Designing a minibinder against a phosphopantetheine-binding protein

The target is a phosphopantetheine-binding protein from the Terrabacteria group, or possibly one domain of it.

Target sequence: MNIPANTDAVRAYERLLVGLARAAGRQEQDRVLIETPLRDLGFESVSLVALYGAVERALGMEWSETVPQEALRSIAAMAVYLAETEGMPS

Starting binder sequence: SEEEEEEEEKEEELAEIVKEFLKRLKKKYKENREIFLFLLHIVGMLVDGADIDEIEEEARKFAEEIAKVKPEGADFLDDVEELFEIRKRFQ

Predicted starting complex, target first:
Amino acid sequence: MNIPANTDAVRAYERLLVGLARAAGRQEQDRVLIETPLRDLGFESVSLVALYGAVERALGMEWSETVPQEALRSIAAMAVYLAETEGMPS
Amino acid sequence: SEEEEEEEEKEEELAEIVKEFLKRLKKKYKENREIFLFLLHIVGMLVDGADIDEIEEEARKFAEEIAKVKPEGADFLDDVEELFEIRKRFQ
């Protein structure tokens, strides 16, 4: 029997990450597709590193060297991971 | 075929060596968050099956940009080139 992820936490992280992604992406986007891999949204090395760093600063956390690469693929995946590992955003 | 099996074994061996090398680099650059986070990105490219030439180009571009503002960029570029010298030995 599986316990579902905390949907409220996931949605809150999605909203936070959309804002951070817009700031980091170097592009004007009318919307950010949360399930699309970040590389397919036009993020490149500099903007991806900026996004990962913005998350660290916003949450006061550091990405683990053992973070699953799947968790870094999209905003949706990052939101699920953060909801599971960091709890509700403040 | 025997030739296809040998190529697959070489590719798996190379990928394991590269993963171990990148793990050592993540430890080496743990205090430099920009390089550490770039290493997370590079491991992601490798896991997703990106061509090694694409990974090398990305790493060189990143290291050159970092070198403009931090001396660790030159050290990182040397490390990345060492990684790709390892790959050349498998050819």

Every structure and outcome described here is a computational prediction, not a measurement.

Round 1 tests L37N in the binder's second helix, where the leucine lies against target Y52, E56 and W63. The mutation is computed to be favorable and is carried forward. N37 keeps the Y52 contact, gives up W63 and hydrogen-bonds to E56, so a polar amide probably suits this acidic neighbor better. Among other shifts, binder K26 trades a hydrogen bond to the backbone of target E65 for a salt bridge with that residue.

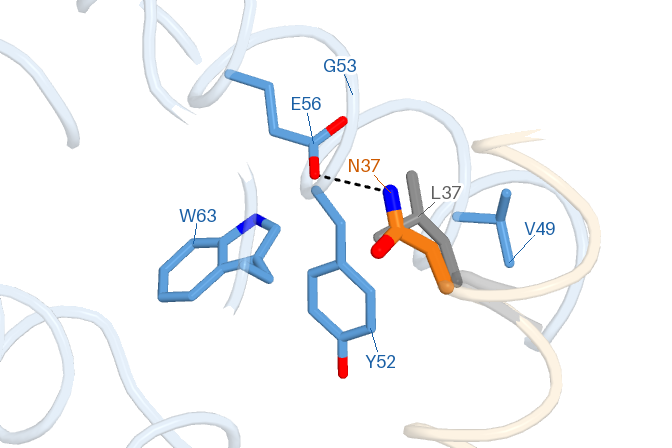
L37N near target Y52, E56 and W63, with the old side chain gray, the new one orange and target residues blue. These views use one predicted model apiece and draw its polar contacts as dashes; a bond that most other predictions lack is treated as absent in the text.

Round 2 tries R33Y. This second-helix arginine forms salt bridges with target E56 and E62 and hydrogen-bonds to the backbone of W63. The change is computed to be strongly unfavorable. No reliable binding arrangement emerges, probably because tyrosine cannot pair a positive charge with the glutamates.

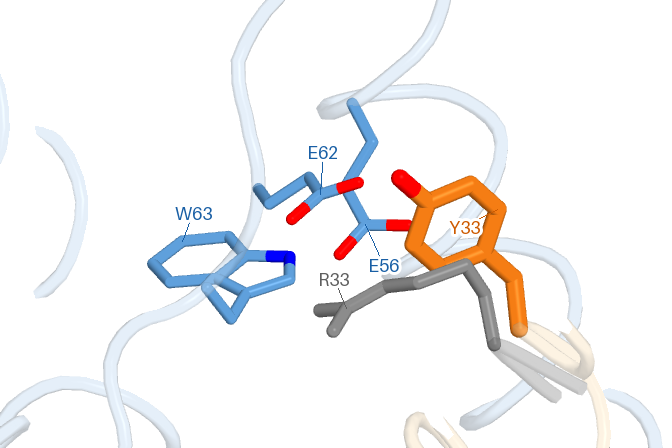
R33Y overlaid on the earlier pose, with target E56, E62 and W63.

Round 3 makes G44A at a second-helix glycine that only grazes target Q69. It is computed to be neutral, and the glycine stays. Alanine does rest against Q69, but a methyl group apparently adds too little to matter.

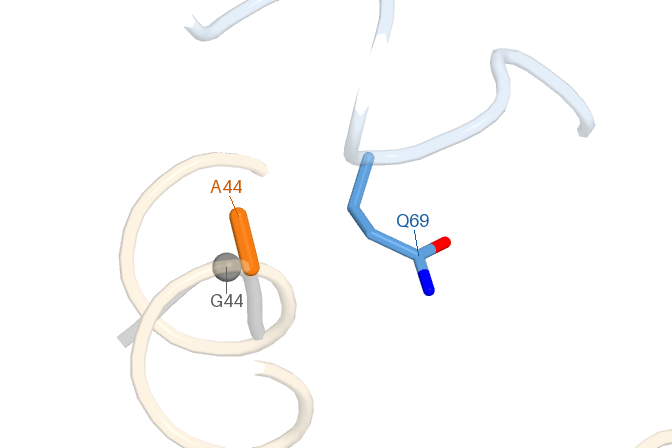
G44A beside target Q69.

In round 4, K23R replaces a first-helix lysine in marginal contact with target E65. The computed effect is negligible, and the mutation is dropped. Arginine keeps both the charge and the faint contact.

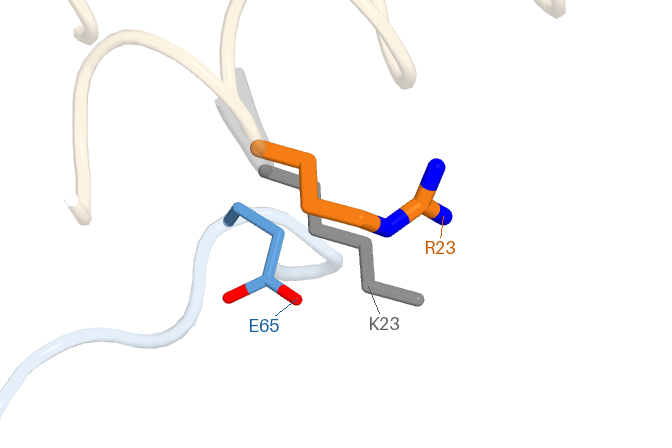
K23R beside target E65.

Round 5 tests K19V, also in the first helix, where the lysine just brushes target T66. This too is computed to be neutral and is not kept. Valine makes no lasting contact with the target, and small gains and losses elsewhere seem to cancel.

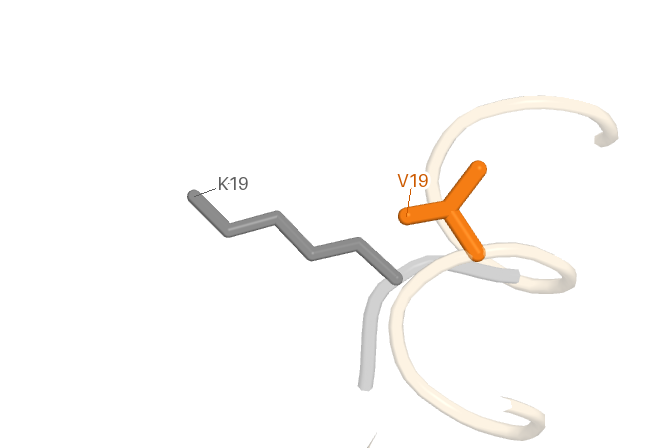
K19V, with the old binder overlaid on the new pose and no target residue close enough to draw.

Round 6 combines G44L+E65L. Binder G44 hardly reaches target Q69, while binder E65, in the third helix, lies against target V46. The pair is computed to be favorable and joins N37 in the best design so far. L44 nestles against target Q69, L72 and R73, whereas L65 has no persistent contact. Binder K26 returns to its backbone hydrogen bond, and binder F36 gains contact with target W63. Leucine plausibly fills space that alanine could not, but neither mutation is tested alone, so the credit cannot be divided.

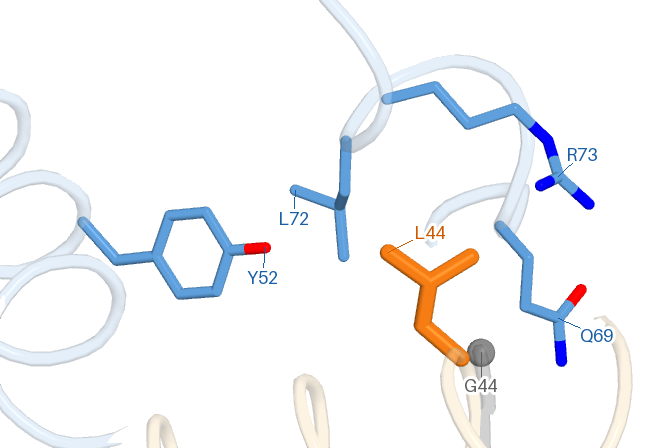
G44L with target Y52, Q69, L72 and R73.

Round 7 pairs R33Y+N37W. Binder R33 bridges target E56 and E62, and binder N37 touches Y52 and hydrogen-bonds to E56. Together the mutations are computed to be highly unfavorable. The binder has no dependable placement, but since R33Y alone had that effect, little is learned about tryptophan at 37.

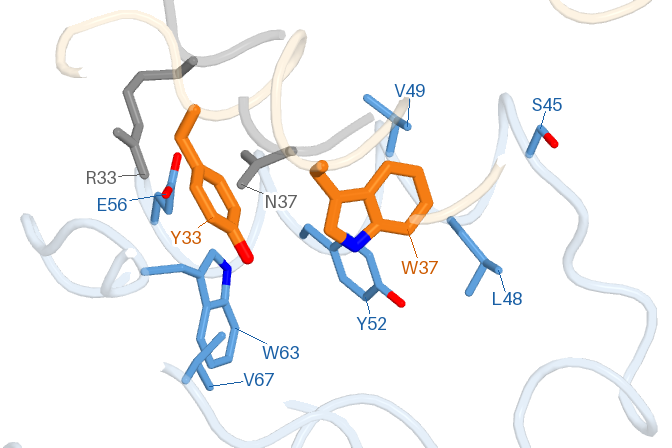
R33Y+N37W overlaid on the earlier pose, with target residues including Y52, E56 and W63.

Round 8 reverses a charge with E58K, at a third-helix glutamate that hydrogen-bonds to target S45. The reversal is computed to be very unfavorable. Lysine finds no steady partner, the binder shifts, and its K26, F36 and L40 each lose contact with part of the target. The glutamate probably helps hold the binder in register.

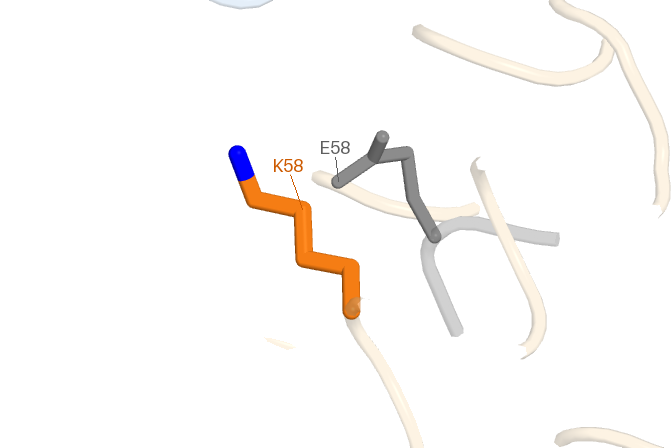
E58K, with the old binder overlaid on the new pose and no target residue close enough to draw.

Round 9 tries R33K, again at the arginine linking target E56, E62 and the W63 backbone. Although conservative, the mutation is computed to be strongly unfavorable. The complex cannot be modelled with confidence. Charge alone seems insufficient: lysine lacks the reach and the broad guanidinium group that let arginine hold several partners at once.

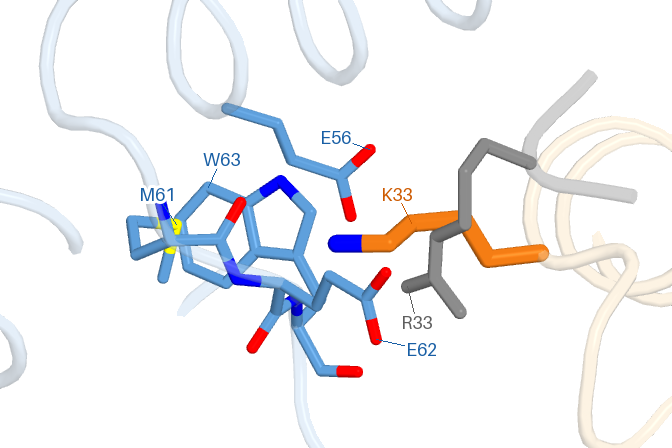
R33K overlaid on the earlier pose, with target E56, M61, E62 and W63.

Round 10 adds a hydroxyl group through F38Y, at a second-helix phenylalanine resting on target V49. This is computed to be markedly unfavorable, leaving the binder's position uncertain. The hydroxyl may be crowded or buried without a partner, though no trustworthy structure is available to show it.

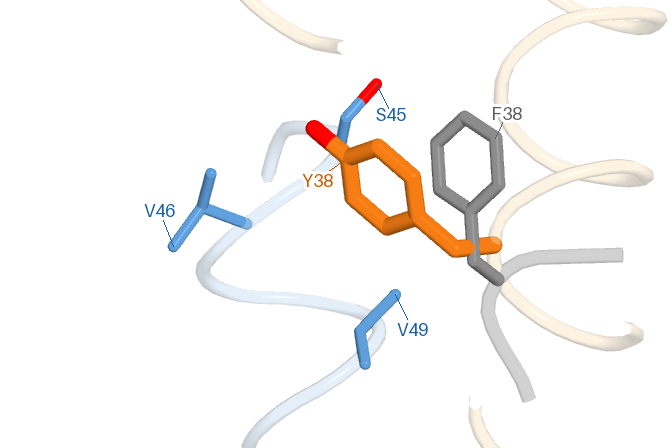
F38Y overlaid on the earlier pose, with target S45, V46 and V49.

Round 11 introduces K27R+L40Y. In the binder's first helix, K27 touches target E65, and in its second, L40 sits among target W63, V67 and L72. The combination is computed to be highly unfavorable. No convincing complex is predicted. A large, polar-tipped ring in that hydrophobic cluster is the likelier cause, but K27R cannot be ruled out.

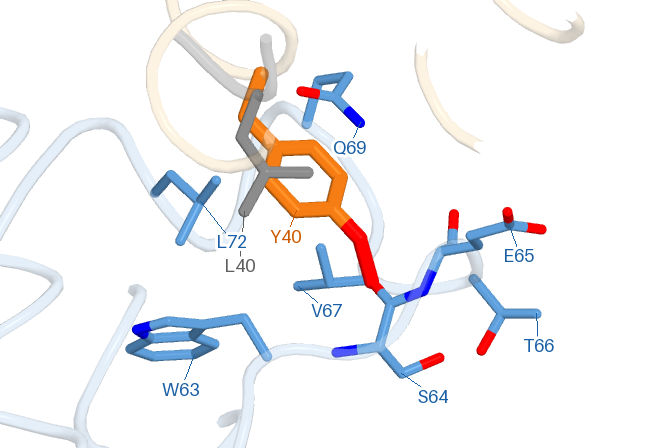
L40Y with surrounding target residues, including W63, V67 and L72.

Round 12 tests D48W, at a second-helix aspartate that forms salt bridges with target R39 and R73. The mutation is computed to be unfavorable. Tryptophan lies against both arginines, and its backbone hydrogen-bonds to R39, but this apparently does not repay the lost charge pairing. Binder F36 also loses target W63, and binder L40 loses target L72.

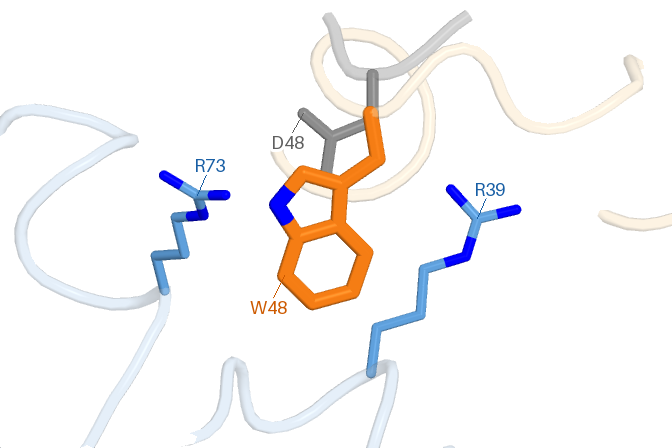
D48W with target R39 and R73.

In round 13, H41L replaces a second-helix histidine that touches target S45 and L48 and hydrogen-bonds to the serine. The exchange is computed to be favorable and becomes part of the best design so far. L41 keeps both neighbors without the hydrogen bond, and binder M45 now reaches target R39. A nonpolar side chain probably fits better beside target L48, and binder E58 still gives S45 a polar partner.

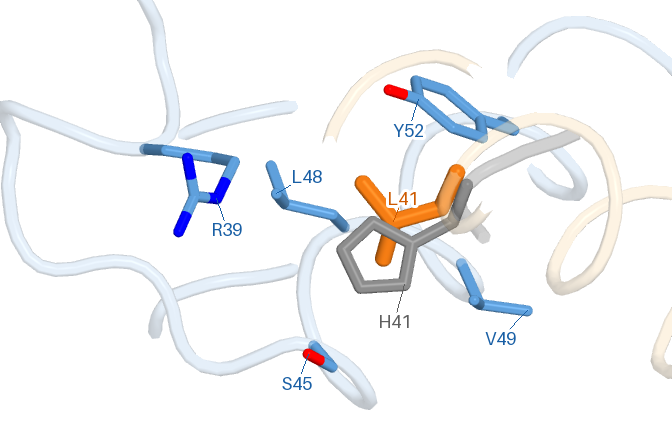
H41L with target R39, S45, L48, V49 and Y52.

Round 14 makes A50V in a binder loop, where the alanine only skims target R39. The result is computed to be strongly unfavorable, with no well-defined complex. So slight a contact does not explain this, although a branched side chain might disturb the loop.

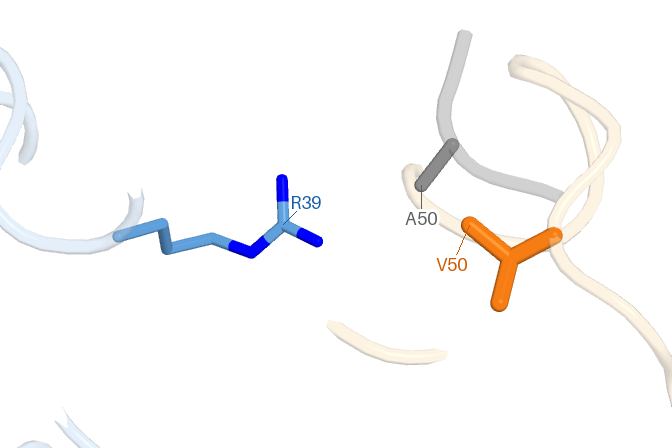
A50V overlaid on the earlier pose, with target R39.

Round 15 tries E3N near the start of the first helix, where the glutamate has no regular contact with the target. It is computed to make no real difference and is set aside. The asparagine likewise stays clear of the interface.

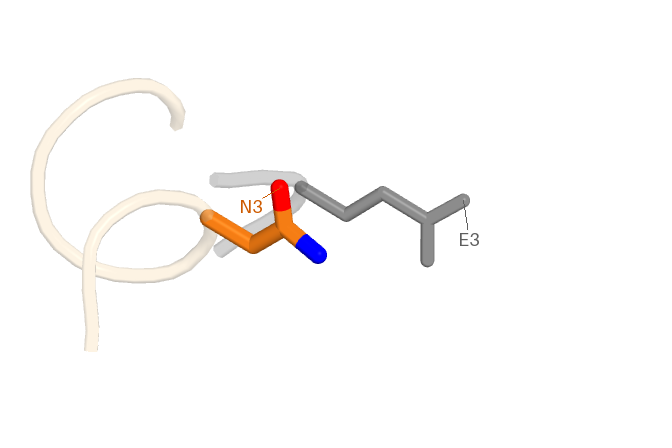
E3N, with no target residue close enough to draw.

Round 16 tests V47S, at a second-helix valine lying against target Q69. The mutation is computed to be neutral, so valine remains. Serine keeps that contact and hydrogen-bonds to target R73, and binder D48 regains a salt bridge with target R39. Binder V43 loses its contact with Q69, however, which may offset the gains.

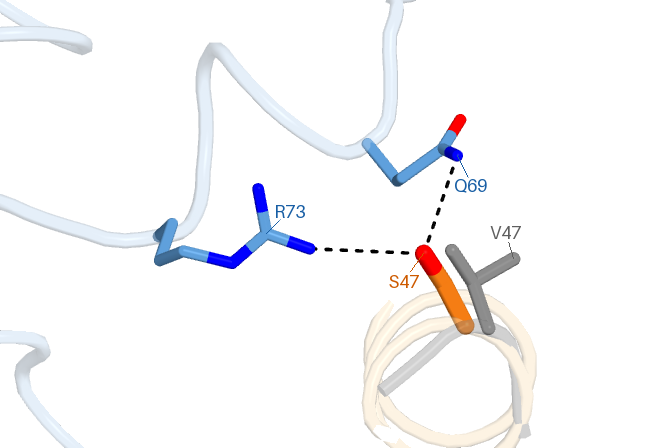
V47S with target Q69 and R73.

Round 17 makes R33G, removing the side chain that engages target E56, E62 and the W63 backbone. The deletion of these atoms is computed to be highly unfavorable. As with tyrosine and lysine, the binder finds no credible position, which points to a need for arginine's particular network of bonds.

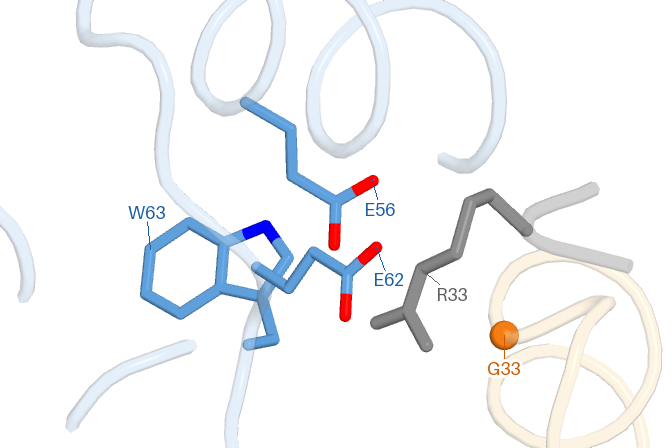
R33G overlaid on the earlier pose, with target E56, E62 and W63.

The best design overall is the one from round 13, carrying L37N+H41L+G44L+E65L. It is computed to be far more favorable than the starting binder, and its interface is predicted with confidence.

Final binder sequence: SEEEEEEEEKEEELAEIVKEFLKRLKKKYKENREIFNFLLLIVLMLVDGADIDEIEEEARKFAELIAKVKPEGADFLDDVEELFEIRKRFQ

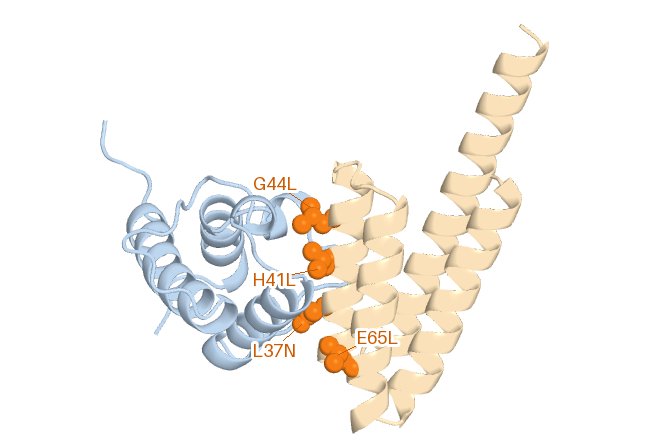
The final complex, with the target pale blue, the binder pale orange and the side chains that differ from the start as orange spheres.

Against this target, the predictions favor a binder whose second helix presents a nonpolar center flanked by well-matched polar groups. The center uses phenylalanine at binder position 38 against target V49, leucine at 40 against W63, V67 and L72, and leucine at 41 against S45 and L48. Leucine at 44 extends it toward target Q69, L72 and R73, though its benefit is seen only together with E65L.

Around that center, the predictions favor arginine at binder position 33 for target E56 and E62, asparagine at 37 for E56, aspartate at 48 for R73 and sometimes R39, and glutamate at 58 for S45. They disfavor every tested replacement of binder R33, lysine at 58, tryptophan at 48, tyrosine at 38, valine at 50 and probably tyrosine at 40. The mutations tried at binder positions 3, 19, 23 and 47 make little predicted difference.